What a bacterial lipase surface asks of a small binder, one mutation at a time

The target is a lipase from Gammaproteobacteria, and the binder is a 94-residue miniprotein.

Target sequence: MALEKGIAELVREFIDAGRPSSREQNIDDRRRGYLASTVLAGEQEKRVQVEDIELDGMAFRVVSPLNASGALPAIIYYHGGCFISGGFATHDHQLRQLAYHSGCRVIAVQYRLAPEHTFPAAHDDAERGALIIHRRAEQLGIDASRITLAGDSAGGHLALVTALRLKTAQAWQPAQLVLIYPMLDATASMKSYIDNGKDYIITEDYPAQRL

Starting binder sequence: GEGALSEEEVKLLREIAEELGIRVVVIFASPPFIPPFMRFAMRNPDPEEVSEEDRKEFEEEMAEELKDDDSPGNLIIFTPKGVPFSVEFAKRER

All structures here are models and all effects on binding are computed estimates, so nothing below has been tested in an experiment.

What happens if S30Y puts a large aromatic ring in the loop just after the binder's first strand?

Result: predicted affinity is essentially unchanged, and the working design stays as it was. S30 only grazes the target's Y181, while Y30 rests firmly against it. The extra contact brings no predicted gain, perhaps because the binder's F28 and P31 already cover that tyrosine.

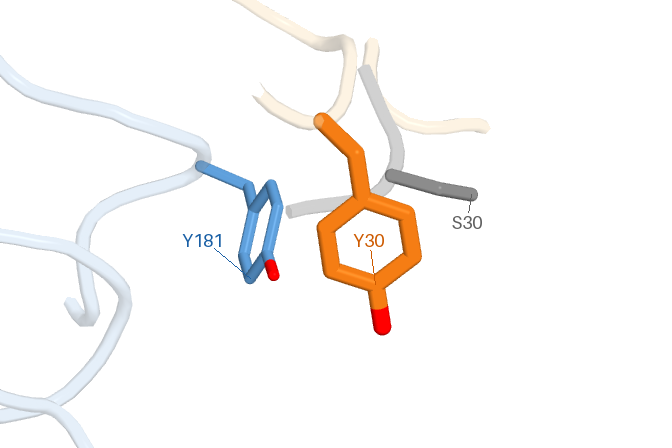
Close-up of S30Y beside the target's Y181, with the old side chain in gray, the new one in orange and the target in blue. These views use one predicted model apiece and draw its polar contacts as dashes; the text follows the consensus of the predictions, so the two can differ.

Can the binder's L5, in the loop before helix 1, be exchanged for a charged residue with L5K?

Result: this variant performs on par with the working design in silico, which is kept. L5 has only a glancing contact with the target's L184, and K5 has no lasting one. A few contacts elsewhere also drop out, from L12 to M190, I16 to I194 and V26 to L179. Losing so marginal a leucine contact probably costs little.

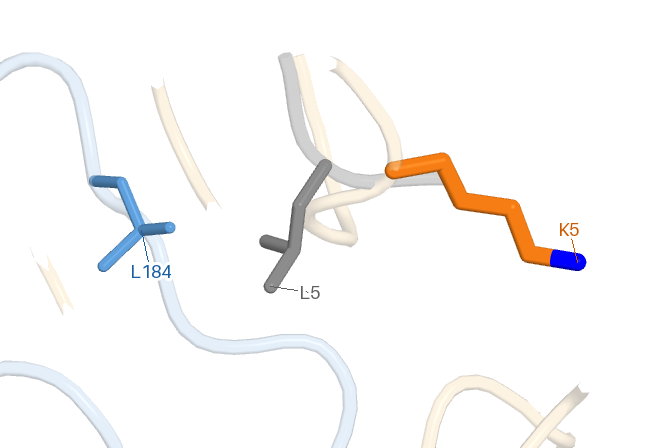
Close-up of L5K near the target's L184.

Does E9D, which shortens an acidic side chain on helix 1 by one carbon, make a difference?

Result: no clear change in affinity is expected, and the mutation is not carried forward. Both E9 and D9 lie against the target's L184. L12 loses M190, I16 loses I194 and M42 loses S102, without a visible penalty in the prediction. The charge is the same and the contact survives, which may be why the swap is neutral.

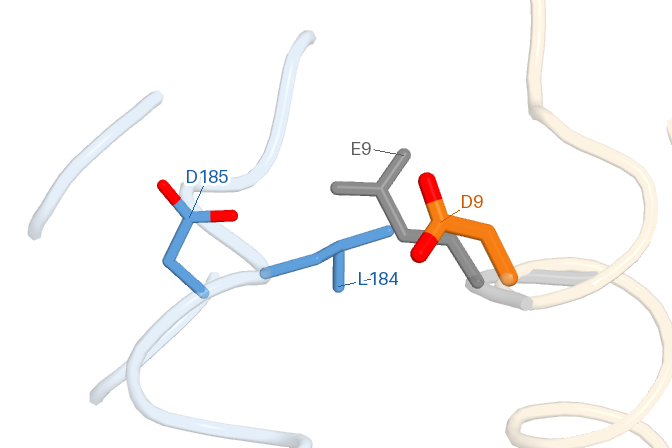
Close-up of E9D with the target's L184 and D185.

What does F33Y do, adding a hydroxyl to an aromatic ring on the binder's helix 2?

Result: the variant is predicted to bind about as well as the working design, which remains in place. Neither F33 nor Y33 holds a lasting contact with the target. A small polar addition at a position that does not engage the lipase would be expected to matter little.

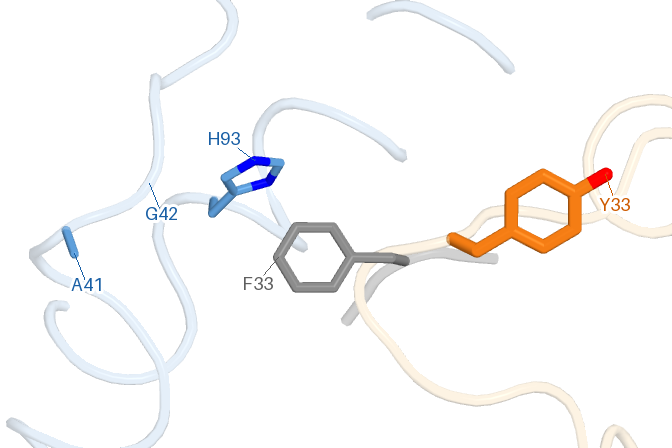
Close-up of F33Y, with the target's A41, G42 and H93 drawn.

Is a flexible, greasy side chain better than a rigid one at position 32 of helix 2, as in P32M?

Result: predicted affinity stays level, and P32 is retained. The proline brushes the target's A41, H93 and Q94, whereas M32 settles against A41 and H93. The backbone of the binder's R43 also gains a hydrogen bond to R146, and P45 gains contact with A175 and Q176. The model shows more contact but no predicted benefit, and the contacts alone do not explain why.

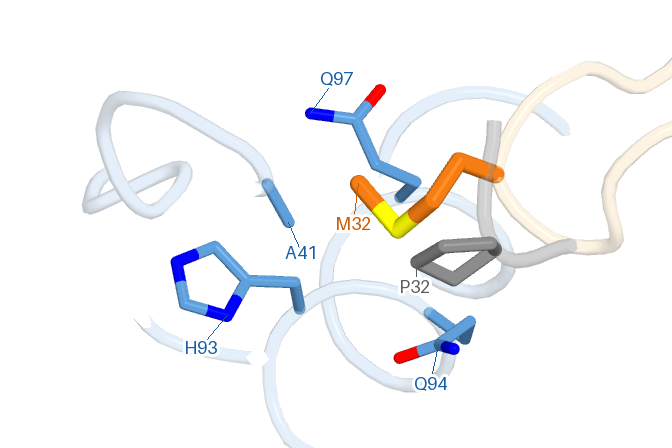
Close-up of P32M with the target's A41, H93, Q94 and Q97.

Can E19A/A29V trim a charged side chain on helix 1 while enlarging a small one at the end of strand 1?

Result: the pair is expected to leave affinity roughly where it was, and neither mutation is adopted. E19 lies against the target's K167 and I194, and its backbone hydrogen-bonds to K167. A19 keeps only the I194 contact. At the other site, A29 skims I180 and Y181, while the backbone of V29 forms a hydrogen bond to Y181. The loss and the gain may offset each other, but the two were not tested apart.

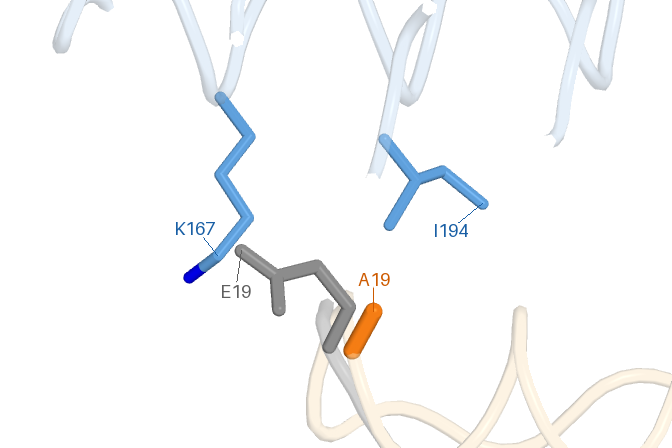
Close-up of E19A with the target's K167 and I194.

What about V25I/N44V, which adds one carbon in the middle of strand 1 and replaces a polar loop residue with a greasy one?

Result: this variant outperforms the working design in silico, and both mutations are carried forward. I25 keeps everything V25 had: backbone hydrogen bonds with the target's L177 and L179, and side-chain contact with V178. N44 merely grazes Q176, and V44 loses even that. Elsewhere, L12 gives up M190, E15 its salt bridge with K191, and I16 its contact with I194. The bulkier isoleucine may fill the space near V178 better, but the credit cannot be divided between the two mutations.

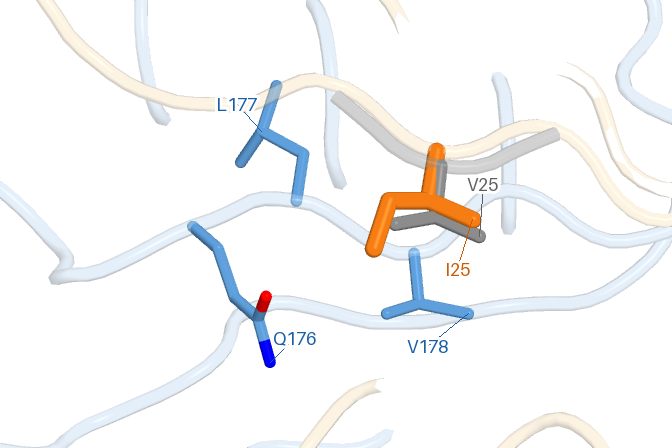
Close-up of V25I with the target's Q176, L177 and V178.

With I25 and V44 in place, can F28K put a positive charge near the end of strand 1?

Result: predicted affinity is lower, and F28 stays. Both F28 and K28 touch the target's Y181, but the whole binder shifts in the model. M42 picks up L98 and V178 and R43 picks up S102, while P35 loses Q97 and M38 loses both L98 and V178. A likely reason is that a charged, flexible lysine is a poorer partner for an aromatic tyrosine than a phenylalanine ring.

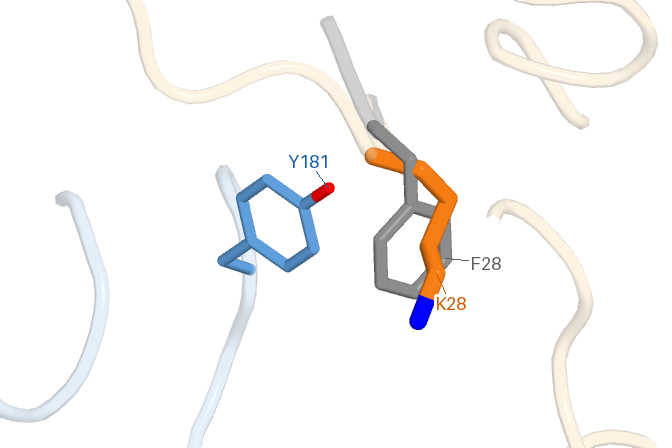
Close-up of F28K beside the target's Y181.

Does reversing the charge on helix 1 with E19R change the outcome?

Result: the variant comes out even with the working design, so E19 is kept. In the current model E19 only skims the target's K167, and R19 does the same. With so little contact on either side of the swap, the charge here probably has limited influence.

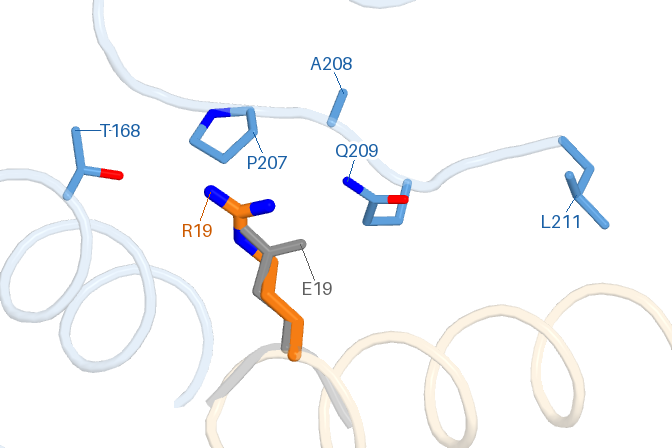
Close-up of E19R with the target's T168, P207, A208, Q209 and L211.

Does the shape of the side chain at position 25 matter, or mainly its size, when I25L moves the branch point?

Result: computed affinity holds steady, and I25 remains. L25 preserves the backbone hydrogen bonds with the target's L177 and L179 and the contact with V178. The side chain of R39 also gains a hydrogen bond to H101. Leucine and isoleucine are equally large and equally greasy, which fits the tie.

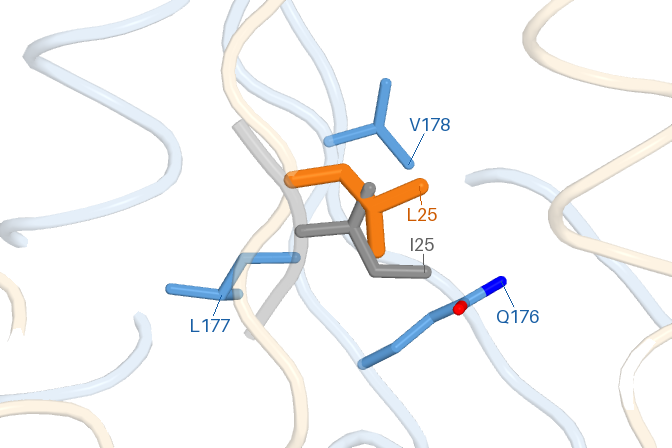
Close-up of I25L with the target's Q176, L177 and V178.

Can two greasy residues be swapped for other greasy ones with L12I/F28M, one on helix 1 and one on strand 1?

Result: no meaningful difference is predicted, and neither mutation is kept. L12 currently touches the target's Y206, while I12 sits against T187 and K191 instead. F28 and M28 both contact Y181, and I22 loses A175. Since both replacements stay hydrophobic, a neutral result is plausible, though the pair hides any opposing effects.

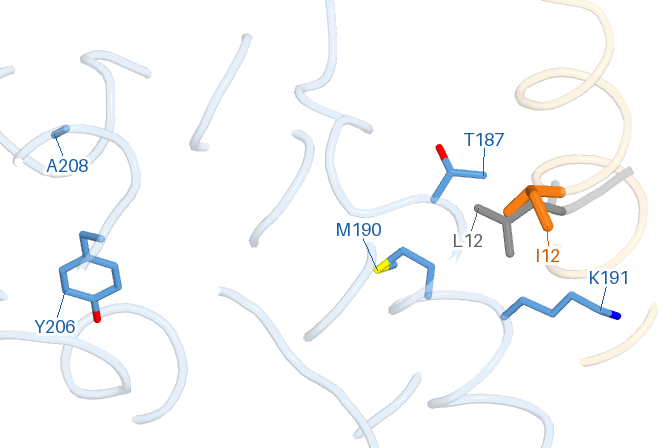
Close-up of L12I with the target's T187, M190, K191, Y206 and A208.

What follows from P36I, which replaces a proline on helix 2 with a branched, greasy residue?

Result: the mutation is expected to enhance affinity, and it joins the working design. Neither P36 nor I36 has a lasting contact with the target. Elsewhere L12 gains T187 and I22 loses A175, a nearly even trade. The contacts do not account for the improvement. It may come from within the binder, since isoleucine suits a helix better than proline generally does.

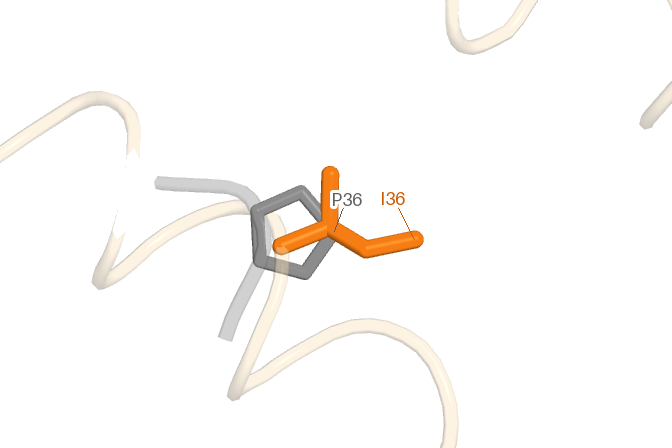
Close-up of P36I, where no target residue is close enough to be drawn.

Can the loop leading into strand 1 do without its arginine, as R23P proposes?

Result: predicted affinity is higher again, and P23 is carried forward. R23 hydrogen-bonds to the target's Q176, rests against it and pairs with L177 through the backbone. P23 gives up the Q176 hydrogen bond but keeps the other two interactions. I22 also regains A175, I25 reaches Q176, and the R39 side chain hydrogen-bonds to the backbone of H101. One possible reason is that a rigid proline has less freedom to lose on binding than a long arginine.

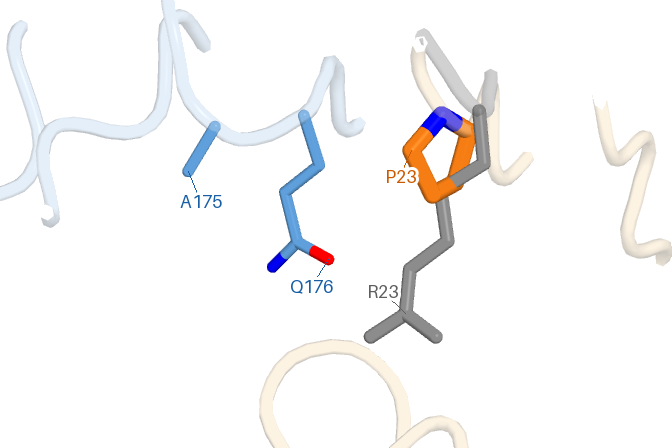
Close-up of R23P with the target's A175 and Q176.

Would E2I/P45M, two greasy replacements in loops, add useful contact?

Result: the pair underperforms in silico, and E2 and P45 stay. Neither E2 nor I2 engages the target. P45 has no lasting contact either, whereas M45 reaches R146, A175 and Q176. V26 gains L179 and M42 gains C104, but R39 loses its hydrogen bond to the backbone of H101 and A41 loses V178. The added contacts clearly do not pay off, and the model does not show which mutation is responsible.

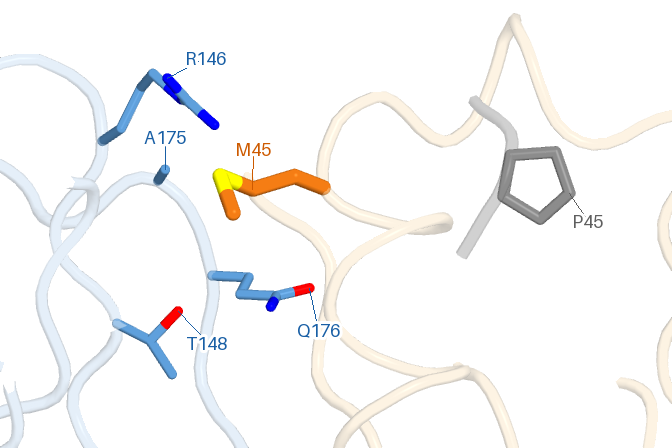
Close-up of P45M with the target's R146, T148, A175 and Q176, the old binder laid onto the new pose.

How does V24I/F28K fare, with a larger residue on strand 1 and a lysine near its end?

Result: the variant is predicted to bind less well, so V24 and F28 remain. I24 keeps V24's contacts with the target's L177 and L179, and K28 still touches Y181, while A41 loses V178. Lysine's charge beside the tyrosine is again a plausible cause, as F28K also scored poorly alone, but the share of V24I is unknown.

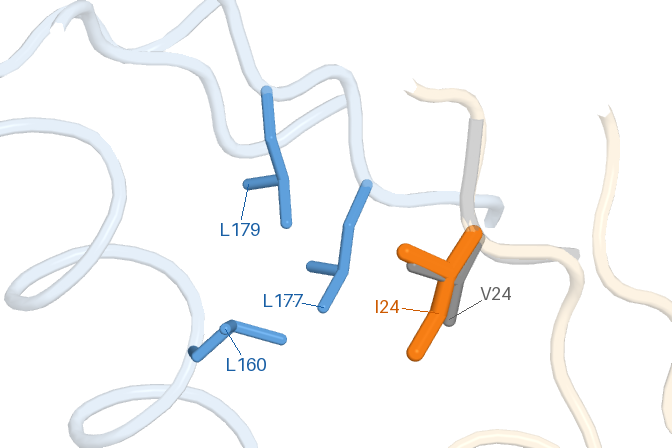
Close-up of V24I with the target's L160, L177 and L179.

The best design overall carries R23P, V25I, P36I and N44V, and its predicted affinity is far higher than that of the starting binder.

Final binder sequence: GEGALSEEEVKLLREIAEELGIPVIVIFASPPFIPIFMRFAMRVPDPEEVSEEDRKEFEEEMAEELKDDDSPGNLIIFTPKGVPFSVEFAKRER

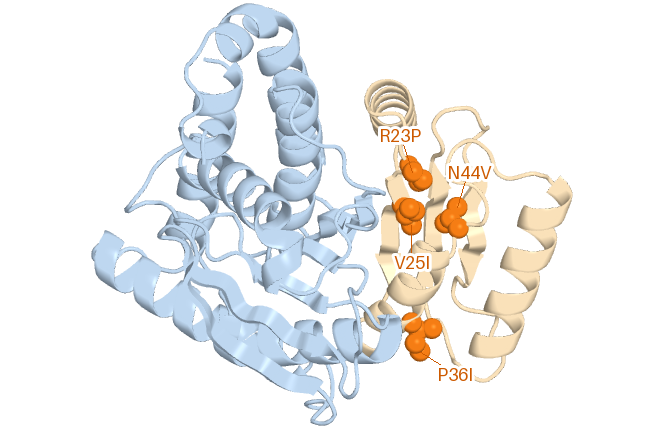
The whole final complex, with the target in pale blue, the binder in pale orange and the side chains that differ from the start as orange spheres.

What the predictions favor, then, is a binder whose first strand runs along the target's 177–181 stretch. Positions 23, 25 and 27 pair with L177, L179 and Y181 through the backbone, and the side chains between and around them should be mostly greasy. At position 25, isoleucine and leucine look equally good; the step up from valine came together with N44V, so its own value is likely but unproven. Position 28 should stay hydrophobic to meet Y181: phenylalanine is the safe choice, methionine was tolerated alongside L12I, and lysine is best avoided.

At position 23, a compact proline is favored over arginine, even at the cost of a hydrogen bond to Q176. On helix 1, L12, L13, I16 and L20 supply a greasy face toward the target's helices, and L12 tolerates isoleucine, at least alongside F28M. Position 19 is forgiving: arginine was neutral, as was alanine paired with A29V. On helix 2, P35, M38 and M42 offer greasy contact, and R39 can hydrogen-bond to H101. Isoleucine at position 36 is favored despite touching nothing on the target.

Above all, new contact is not a goal in itself. S30Y and P32M gained contact without a predicted benefit, and E2I/P45M gained contact and was predicted to be worse.